How does a pair of helices grip a surface that is part grease, part exposed backbone and part charge? The site on this SH2 domain-containing protein from Paramormyrops kingsleyae combines aromatic side chains on strands with loops rich in proline, glycine and charged residues. A binder has to cover the oily parts while keeping the polar groups satisfied.

Target sequence: MEALSFYHGTINKEMGEKILCATKEDGSYLIRKSESMSGAYCLCILFKGLVYTYRVYQTNDRLWVAETAPGVQERVFRNVKNLIAHFREPDKGIIIPLLYPVPAK

Starting binder, a 73-residue minibinder: NNNQEQIEKIREAINMAVSYFLILLERLMSLREQLRRSSSRRERRRIRRQMRRVIRIMRRVFQAYLRLVRQLQ

Structure prediction before any mutation:
């Protein structure tokens, strides 16, 4: 996680939204720590002026999962890079494919 | 209150399902346009496969939406 350029650490929800909205580009994304669930992360994506947030966490088997739209089967990944690559494709259960990583300063 | 917390989680899931369904509809319309413009039988077959996949996902999302709405009633 920490090696990823678009991982912003412990920024709160409001700061993540400000960062994404300032890009003004749909498909801009970042990852931050979850405020509400210890050990979990939030994948945040800009689409049409709104930020959509998907919880990302590691299972007991050390596999990564993203909570996506209801009715879409969840997939597990060995690492976060594979998770990100998966969601660059359409029709995977998030509002828009991941297009533009927003680097942390 | 456990009941209020459960209701809010169901409403969040409903909103996510609706938002995603609308995106799938846009995706399907784009694929229909690609099919209309395609001149290759191989390309048209590929596009039709993608459309069938999108429709299957839309159906599952809609079914999940209906189950969630029933939980509020």
């Amino acid at each position: 996680m920490e090696a990823l350029s678009f991982y912003h650490g412990t920024i709160n929800k409001e700061m993540g939204e400000k960062i994404l909205c300032a890009t003004k580009e749909d498909g801009s994304y970042l990852i931050r720590k979850s405020e509400s669930m210890s050990g979990a992360y939030c994948l945040c994506i800009l689409f049409k002026g709104l930020v959509y947030t998907y919880r990302v966490y590691q299972t007991n088997d050390r596999l990564w999962v993203a909570e996506t739209a209801p009715g879409v089967q969840e997939r597990v990944f060995r690492n976060v890079k594979n998770l990100i690559a998966h969601f660059r494709e359409p029709d995977k259960g998030i509002i828009i494919p991941l297009l533009y990583p927003v680097p942390a300063k | 209150n456990n009941n209020q917390e459960q209701i809010e989680k169901i409403r969040e899931a409903i909103n996510m399902a609706v938002s995603y369904f609308l995106i799938l509809l846009e995706r399907l319309m784009s694929l229909r346009e690609q099919l209309r413009r395609s001149s290759s039988r191989r390309e048209r077959r590929r596009i039709r496969r993608q459309m069938r996949r999108v429709i299957r996902i839309m159906r599952r999302v809609f079914q999940a939406y209906l189950r969630l709405v029933r939980q509020l009633q």

All structures and binding outcomes here come from computer prediction, and none has been measured experimentally. Each variant is compared with the reference, the best design up to that point.

## Variant 1: S39G

Binder S39 lies in the loop between the helices, with no lasting target contact. The substitution is predicted to be tolerated, and the reference stays. Glycine makes no contact either, so the interface probably never feels the change.

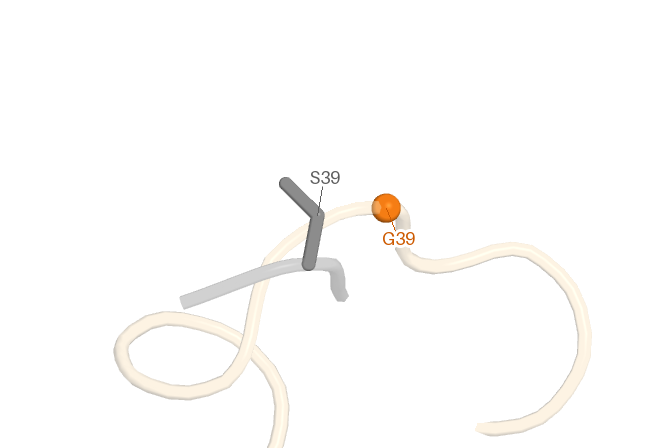
S39G, with no target residue near enough to draw; close-ups show old side chains in gray, new ones in orange and target residues in blue. The close-ups each come from a single predicted structure, whose polar contacts are dashed; the discussion ignores those that don't recur across predictions.

## Variant 2: M16I/A17F

In helix 1, M16 rests against target Y54, A69 and P70, and A17 against P70. Predicted affinity falls sharply, and the binder cannot be placed with confidence. Branched isoleucine may fit poorly, or phenylalanine may crowd the proline; the pair cannot tell us which.

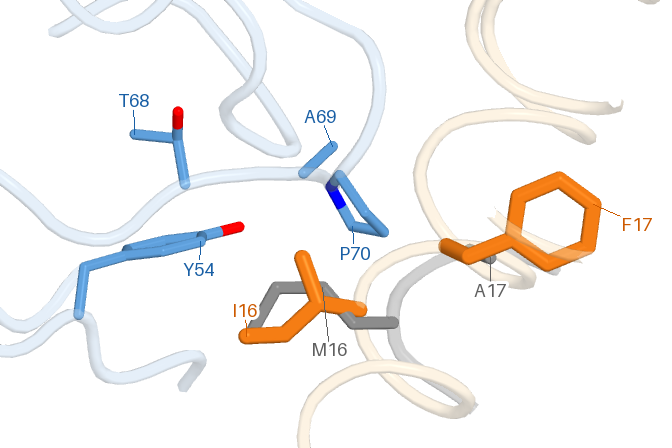
M16I/A17F beside target Y54, T68, A69 and P70.

## Variant 3: R60N

R60, in helix 2, only grazes target G71. The change is predicted to be advantageous, and this variant becomes the reference. Asparagine grazes the same glycine, so the contacts do not explain the gain.

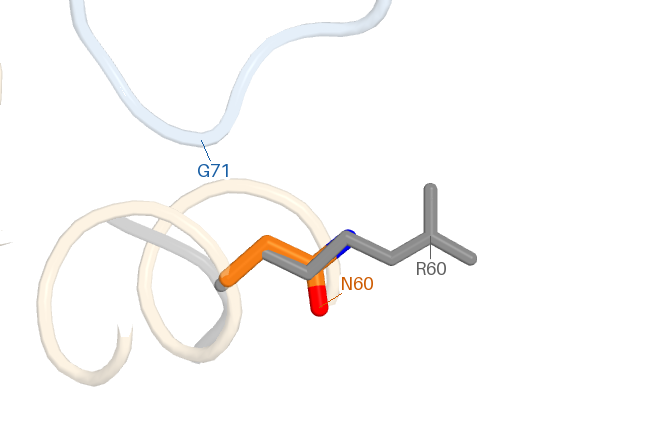
R60N beside target G71.

## Variant 4: N15F/S19R

In helix 1, N15 has no stable contact, while S19 brushes target Y52 and I95. Predicted affinity rises, and both substitutions join the reference.

F15 lightly touches target L50 and Y52, and R19 lies against Y52. Binder M16 trades target A69 and P70 for Y52 as well, while binder E26 loses its salt bridge to target K48. Covering the tyrosine ring plausibly outweighs those losses, though neither substitution can be credited alone.

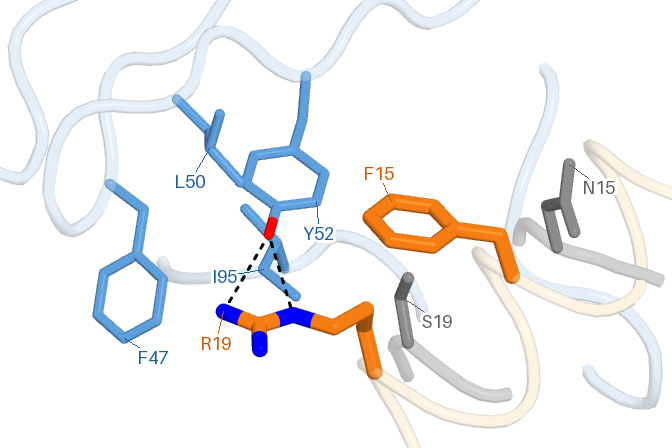
N15F/S19R with target F47, L50, Y52 and I95.

## Variant 5: R53Q

From helix 2, R53 forms a salt bridge with target D91 and a hydrogen bond to its backbone, but also sits near the positive target K92. Predicted affinity holds level, leaving the reference unchanged. Glutamine keeps no lasting contact. Perhaps the lost attraction and the relieved repulsion cancel.

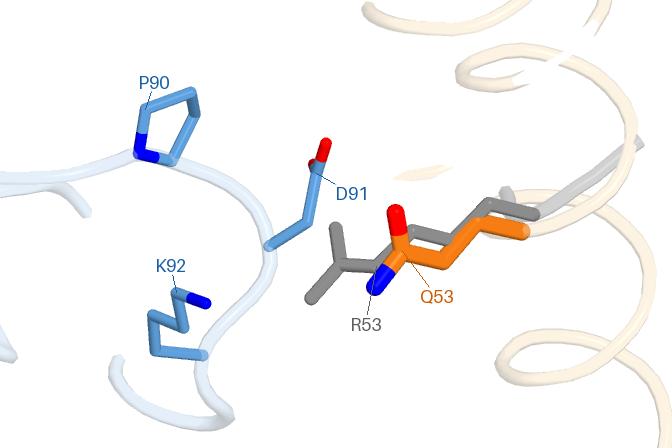
R53Q near target P90, D91 and K92.

## Variant 6: R27Y/R53D

R27, in helix 1, lies against target P90 and D91, and both it and R53 form salt bridges with D91. Replacing the two is predicted to be severely damaging. Y27 retains only a contact with D91, and D53 has none. Losing both positive partners while adding a negative charge near that aspartate is a likely cause.

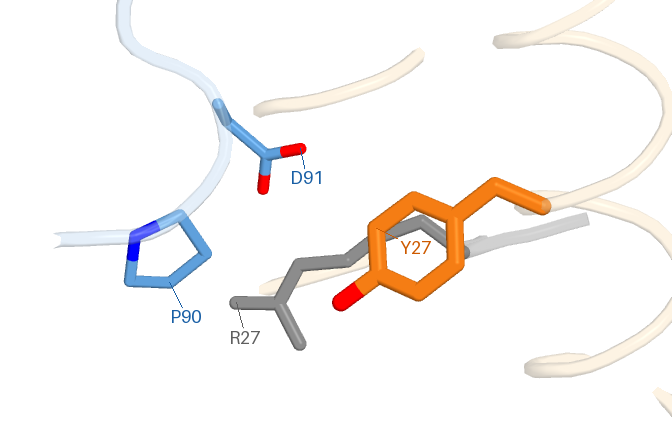
The R27Y substitution beside target P90 and D91.

## Variant 7: Y20K/V54F

Y20, in helix 1, nestles against target A69, G93 and I94 and hydrogen-bonds to the G93 backbone. Binder V54, in helix 2, skims target D91. Predicted affinity falls steeply, and no reliable binding arrangement emerges. Lysine would bring a charge to a largely nonpolar spot, though the bulkier F54 may share the blame.

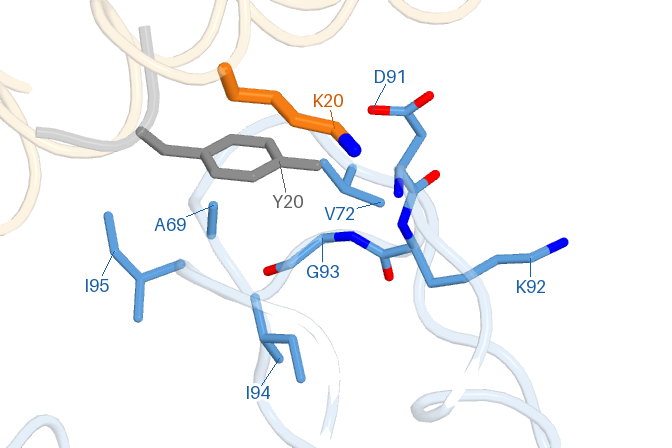
The Y20K substitution among target A69, V72, D91, K92 and G93 to I95.

## Variant 8: R53Y/V61Y

R53 pairs with target D91, while V61, also in helix 2, lightly touches target P70, G71 and V72. The two tyrosines are predicted to be highly damaging, leaving the binder's position uncertain. Since glutamine is tolerated at 53, added bulk at either position seems a likelier cause than the missing arginine.

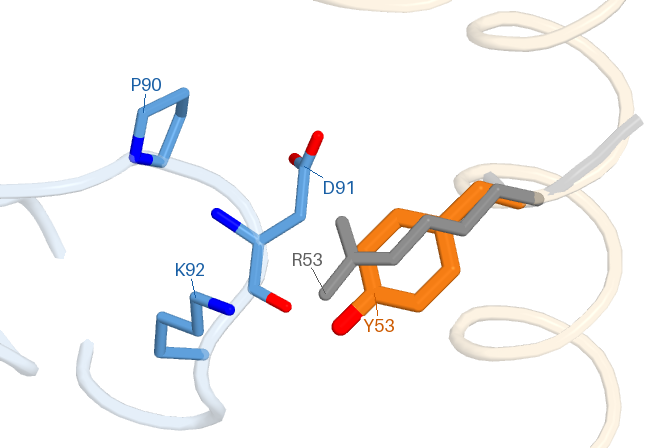
R53Y laid onto the earlier design's pose, near target P90, D91 and K92.

## Variant 9: F15L

Binder F15 makes glancing contact with target L50 and Y52. With leucine, predicted affinity falls. L15 makes no lasting contact, binder M16 shifts from target Y52 to T68, A69 and P70, and binder R53 loses its backbone hydrogen bond. The phenyl ring may help seat this end of helix 1 against Y52.

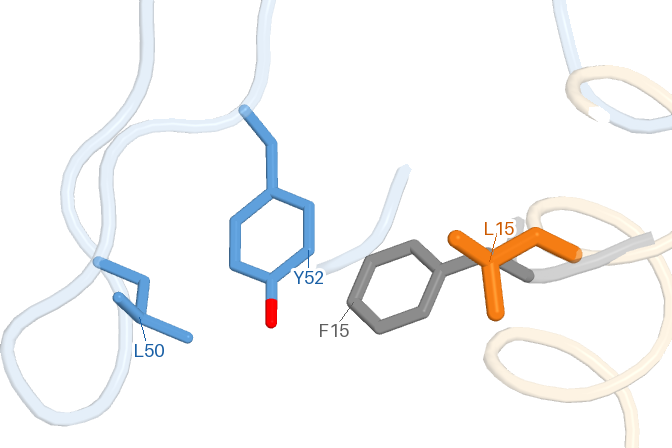
F15L beside target L50 and Y52.

## Variant 10: Y20N

Here Y20 changes alone, from its seat against target A69, G93 and I94. The result is a large fall in predicted affinity, with no dependable placement of the binder. Asparagine can form hydrogen bonds, but is probably too short to reach the G93 backbone or replace the ring's surface.

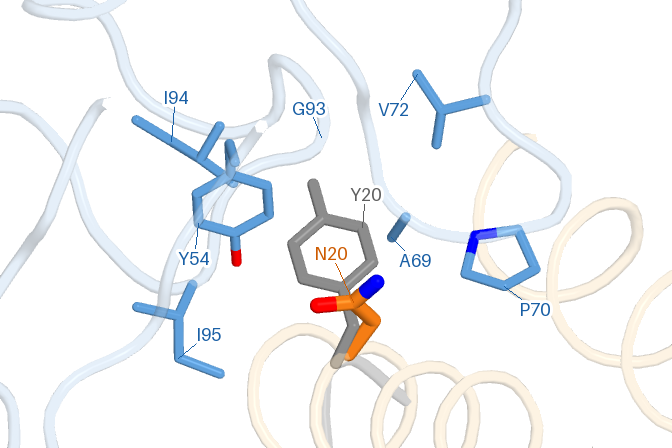
Y20N laid onto the earlier design's pose, with target Y54, A69, P70, V72 and G93 to I95.

## Variant 11: Y20K/V61W

Y20 holds the hydrogen bond to target G93, and V61 skirts the target's P70 loop. This pair is predicted to be very damaging, and the complex is not modelled with confidence. Losing the tyrosine could suffice, so we learn little about tryptophan at 61.

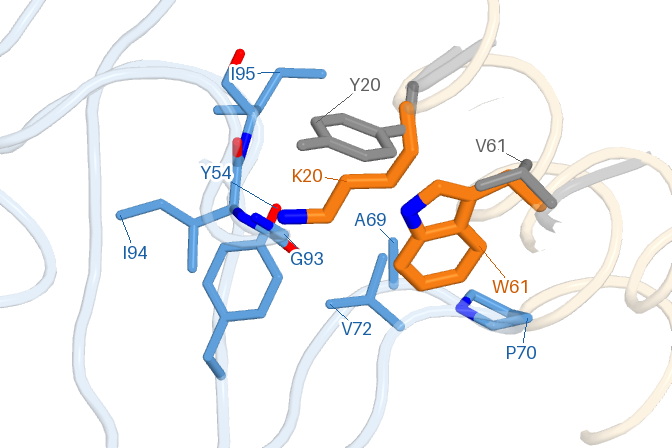
Y20K/V61W laid onto the earlier design's pose, with target Y54, A69, P70, V72 and G93 to I95.

## Variant 12: A13Q/I57L

A13, in helix 1, brushes target P70, and I57, in helix 2, leans on target D91. The pair is predicted to be tolerated, but is not carried forward.

Q13 still brushes P70, and L57 adds target V72. Meanwhile binder R53 loses its backbone hydrogen bond, and binder K9 approaches the like-charged target R55. Small gains and losses may balance.

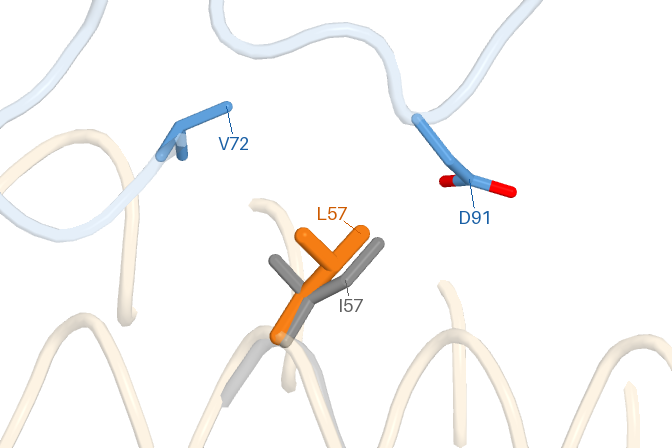
The I57L substitution beside target V72 and D91.

## Variant 13: A17Q

The methyl group of binder A17 sits against target P70. Predicted affinity falls heavily with glutamine, and the binder finds no convincing position. There is probably little room between helix and proline, which would also fit the result for M16I/A17F.

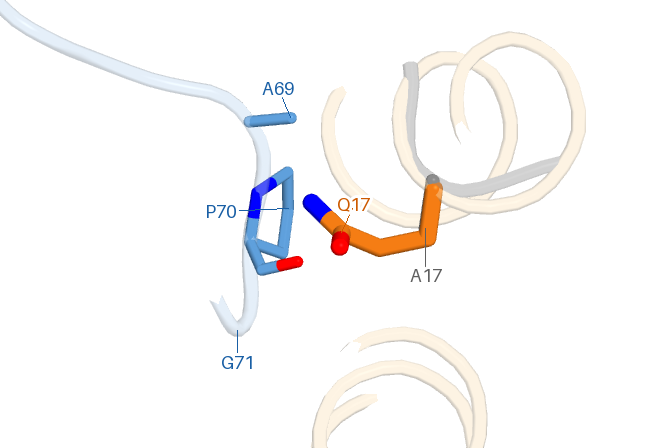
A17Q laid onto the earlier design's pose, facing target A69, P70 and G71.

## Variant 14: I23V

I23, in helix 1, contacts the hydrophobic target residues F47 and I95. Trimming it by one carbon is predicted to be advantageous, giving a new reference. Valine keeps both contacts, binder Y20 now reaches target I95, and binder E26 regains its salt bridge with target K48. The smaller side chain may let the helix settle more snugly.

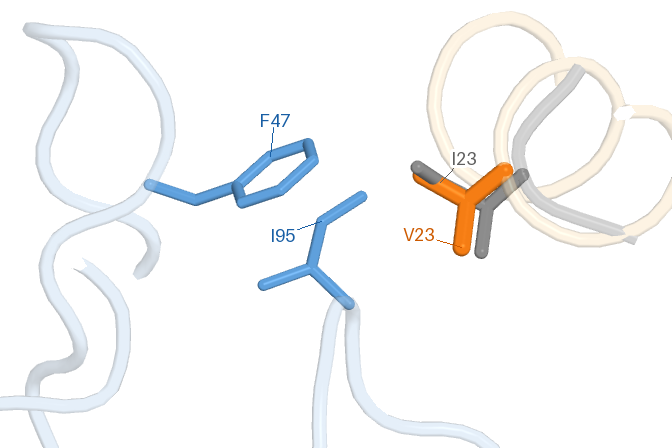
I23V against target F47 and I95.

## Variant 15: Y20H

Y20 now touches target A69, G93, I94 and I95 and retains its hydrogen bond. Histidine is predicted to be strongly damaging. It keeps three of those neighbors but loses I94 and the bond to the G93 backbone. A smaller, more polar ring apparently cannot match tyrosine's reach.

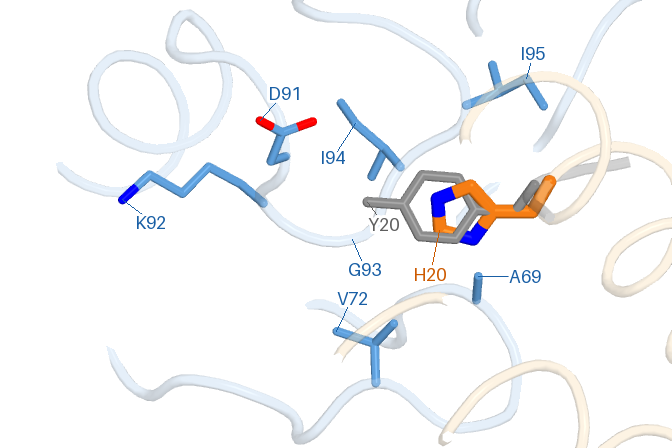
Y20H among target A69, V72, D91, K92 and G93 to I95.

## Variant 16: R37E

R37, at the far end of helix 1, has no persistent target contact. Reversing its charge leaves predicted affinity about where it was, and the reference stands. Glutamate is likewise out of contact, probably too distant to matter.

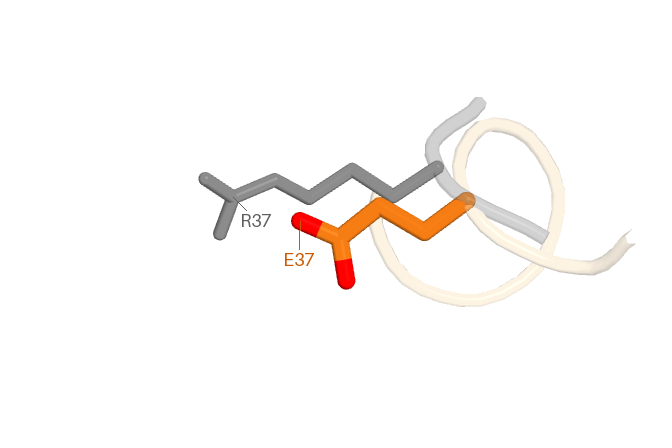
R37E, with no target residue close enough to draw.

## Variant 17: F15W/I57W

F15 rests against target Y52, and I57 against target D91. With two tryptophans, predicted affinity falls dramatically and the bound arrangement becomes uncertain. One or both may be too large, but their effects cannot be separated.

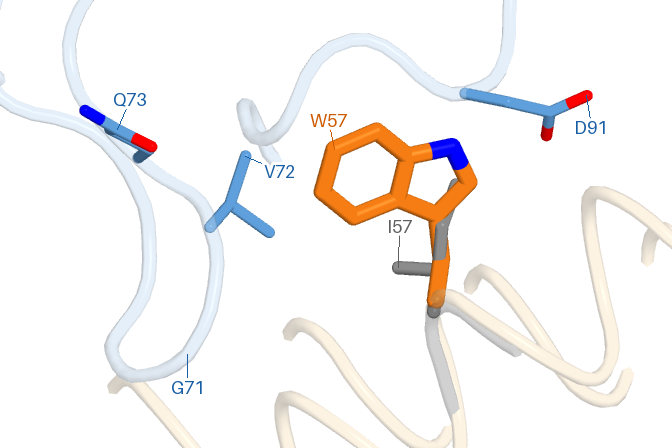
I57W laid onto the earlier design's pose, near target G71, V72, Q73 and D91.

## Variant 18: R27Y/V54H

R27 contacts target P90 and forms a salt bridge with D91, which binder V54 just grazes. The combination is predicted to be damaging. H54 touches and hydrogen-bonds to D91, but Y27 makes no lasting contact. Binder Y20 also loses target I95, and binder N60 loses target G71. The new hydrogen bond seems a poor trade for the arginine, although R27Y is never tested alone.

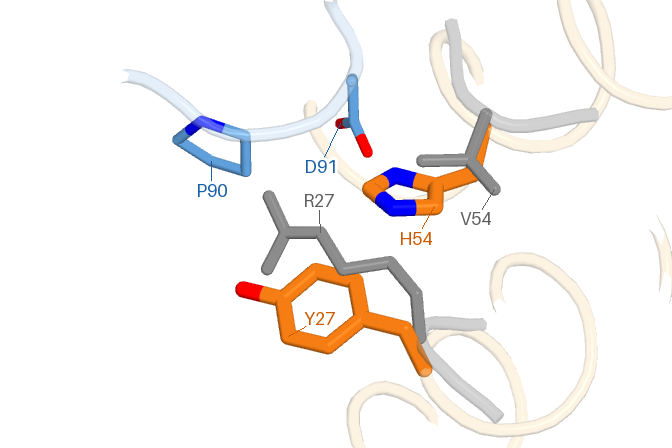
R27Y/V54H beside target P90 and D91.

## Variant 19: L24H

L24, in helix 1, lies at the edge of contact with target D91. Histidine brings a steep fall in predicted affinity.

H24 hydrogen-bonds to D91, binder E12 gains a salt bridge with target R55, and binder Y20 gains target V72. However, binder M16, Y20 and R27 lose target Y52, I95 and P90 respectively. The helix seems to shift, exchanging useful packing for polar contacts.

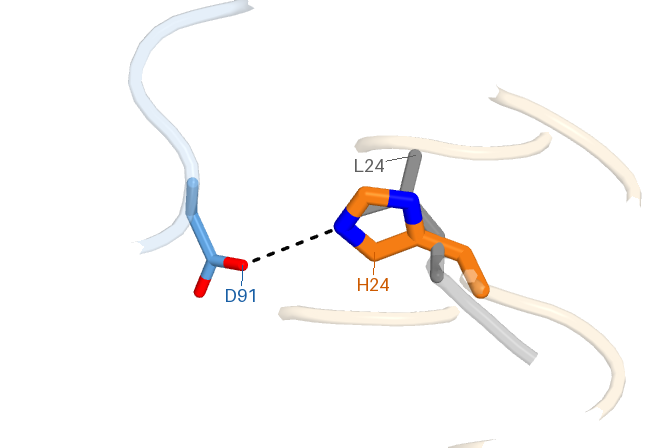
L24H beside target D91.

## What this target wants

The best design is variant 14, carrying N15F/S19R/I23V/R60N. Its predicted affinity is far above that of the start, and its interface is modelled with confidence.

Final binder: NNNQEQIEKIREAIFMAVRYFLVLLERLMSLREQLRRSSSRRERRRIRRQMRRVIRIMRNVFQAYLRLVRQLQ

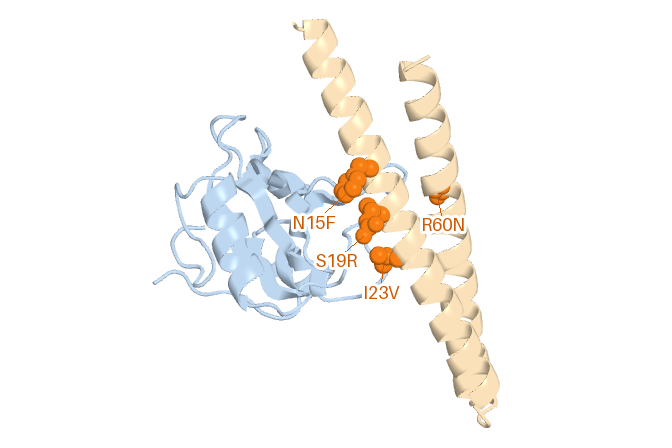
The final complex, with the target in pale blue, the binder in pale orange and side chains that differ from the start as orange spheres.

The predictions favor an interface carried mainly by binder helix 1. Position 20 wants tyrosine, whose ring meets target A69 and G93 to I95 while it hydrogen-bonds to the G93 backbone. Alanine suits position 17, opposite target P70, and valine is preferred to isoleucine at 23, against target F47 and I95. Binder F15, M16 and R19 together cover target Y52, with phenylalanine favored over leucine at 15.

For charge, the predictions support keeping binder R27 beside target D91, although the evidence comes from paired substitutions. Binder E26 pairs with target K48 but is untested. On helix 2, asparagine is favored over arginine at 60, and R53 can give way to glutamine.

The changes to avoid, by these predictions, are replacing Y20, enlarging A17, adding large aromatic side chains in pairs along the interface, and gaining a hydrogen bond to target D91 at the expense of existing packing.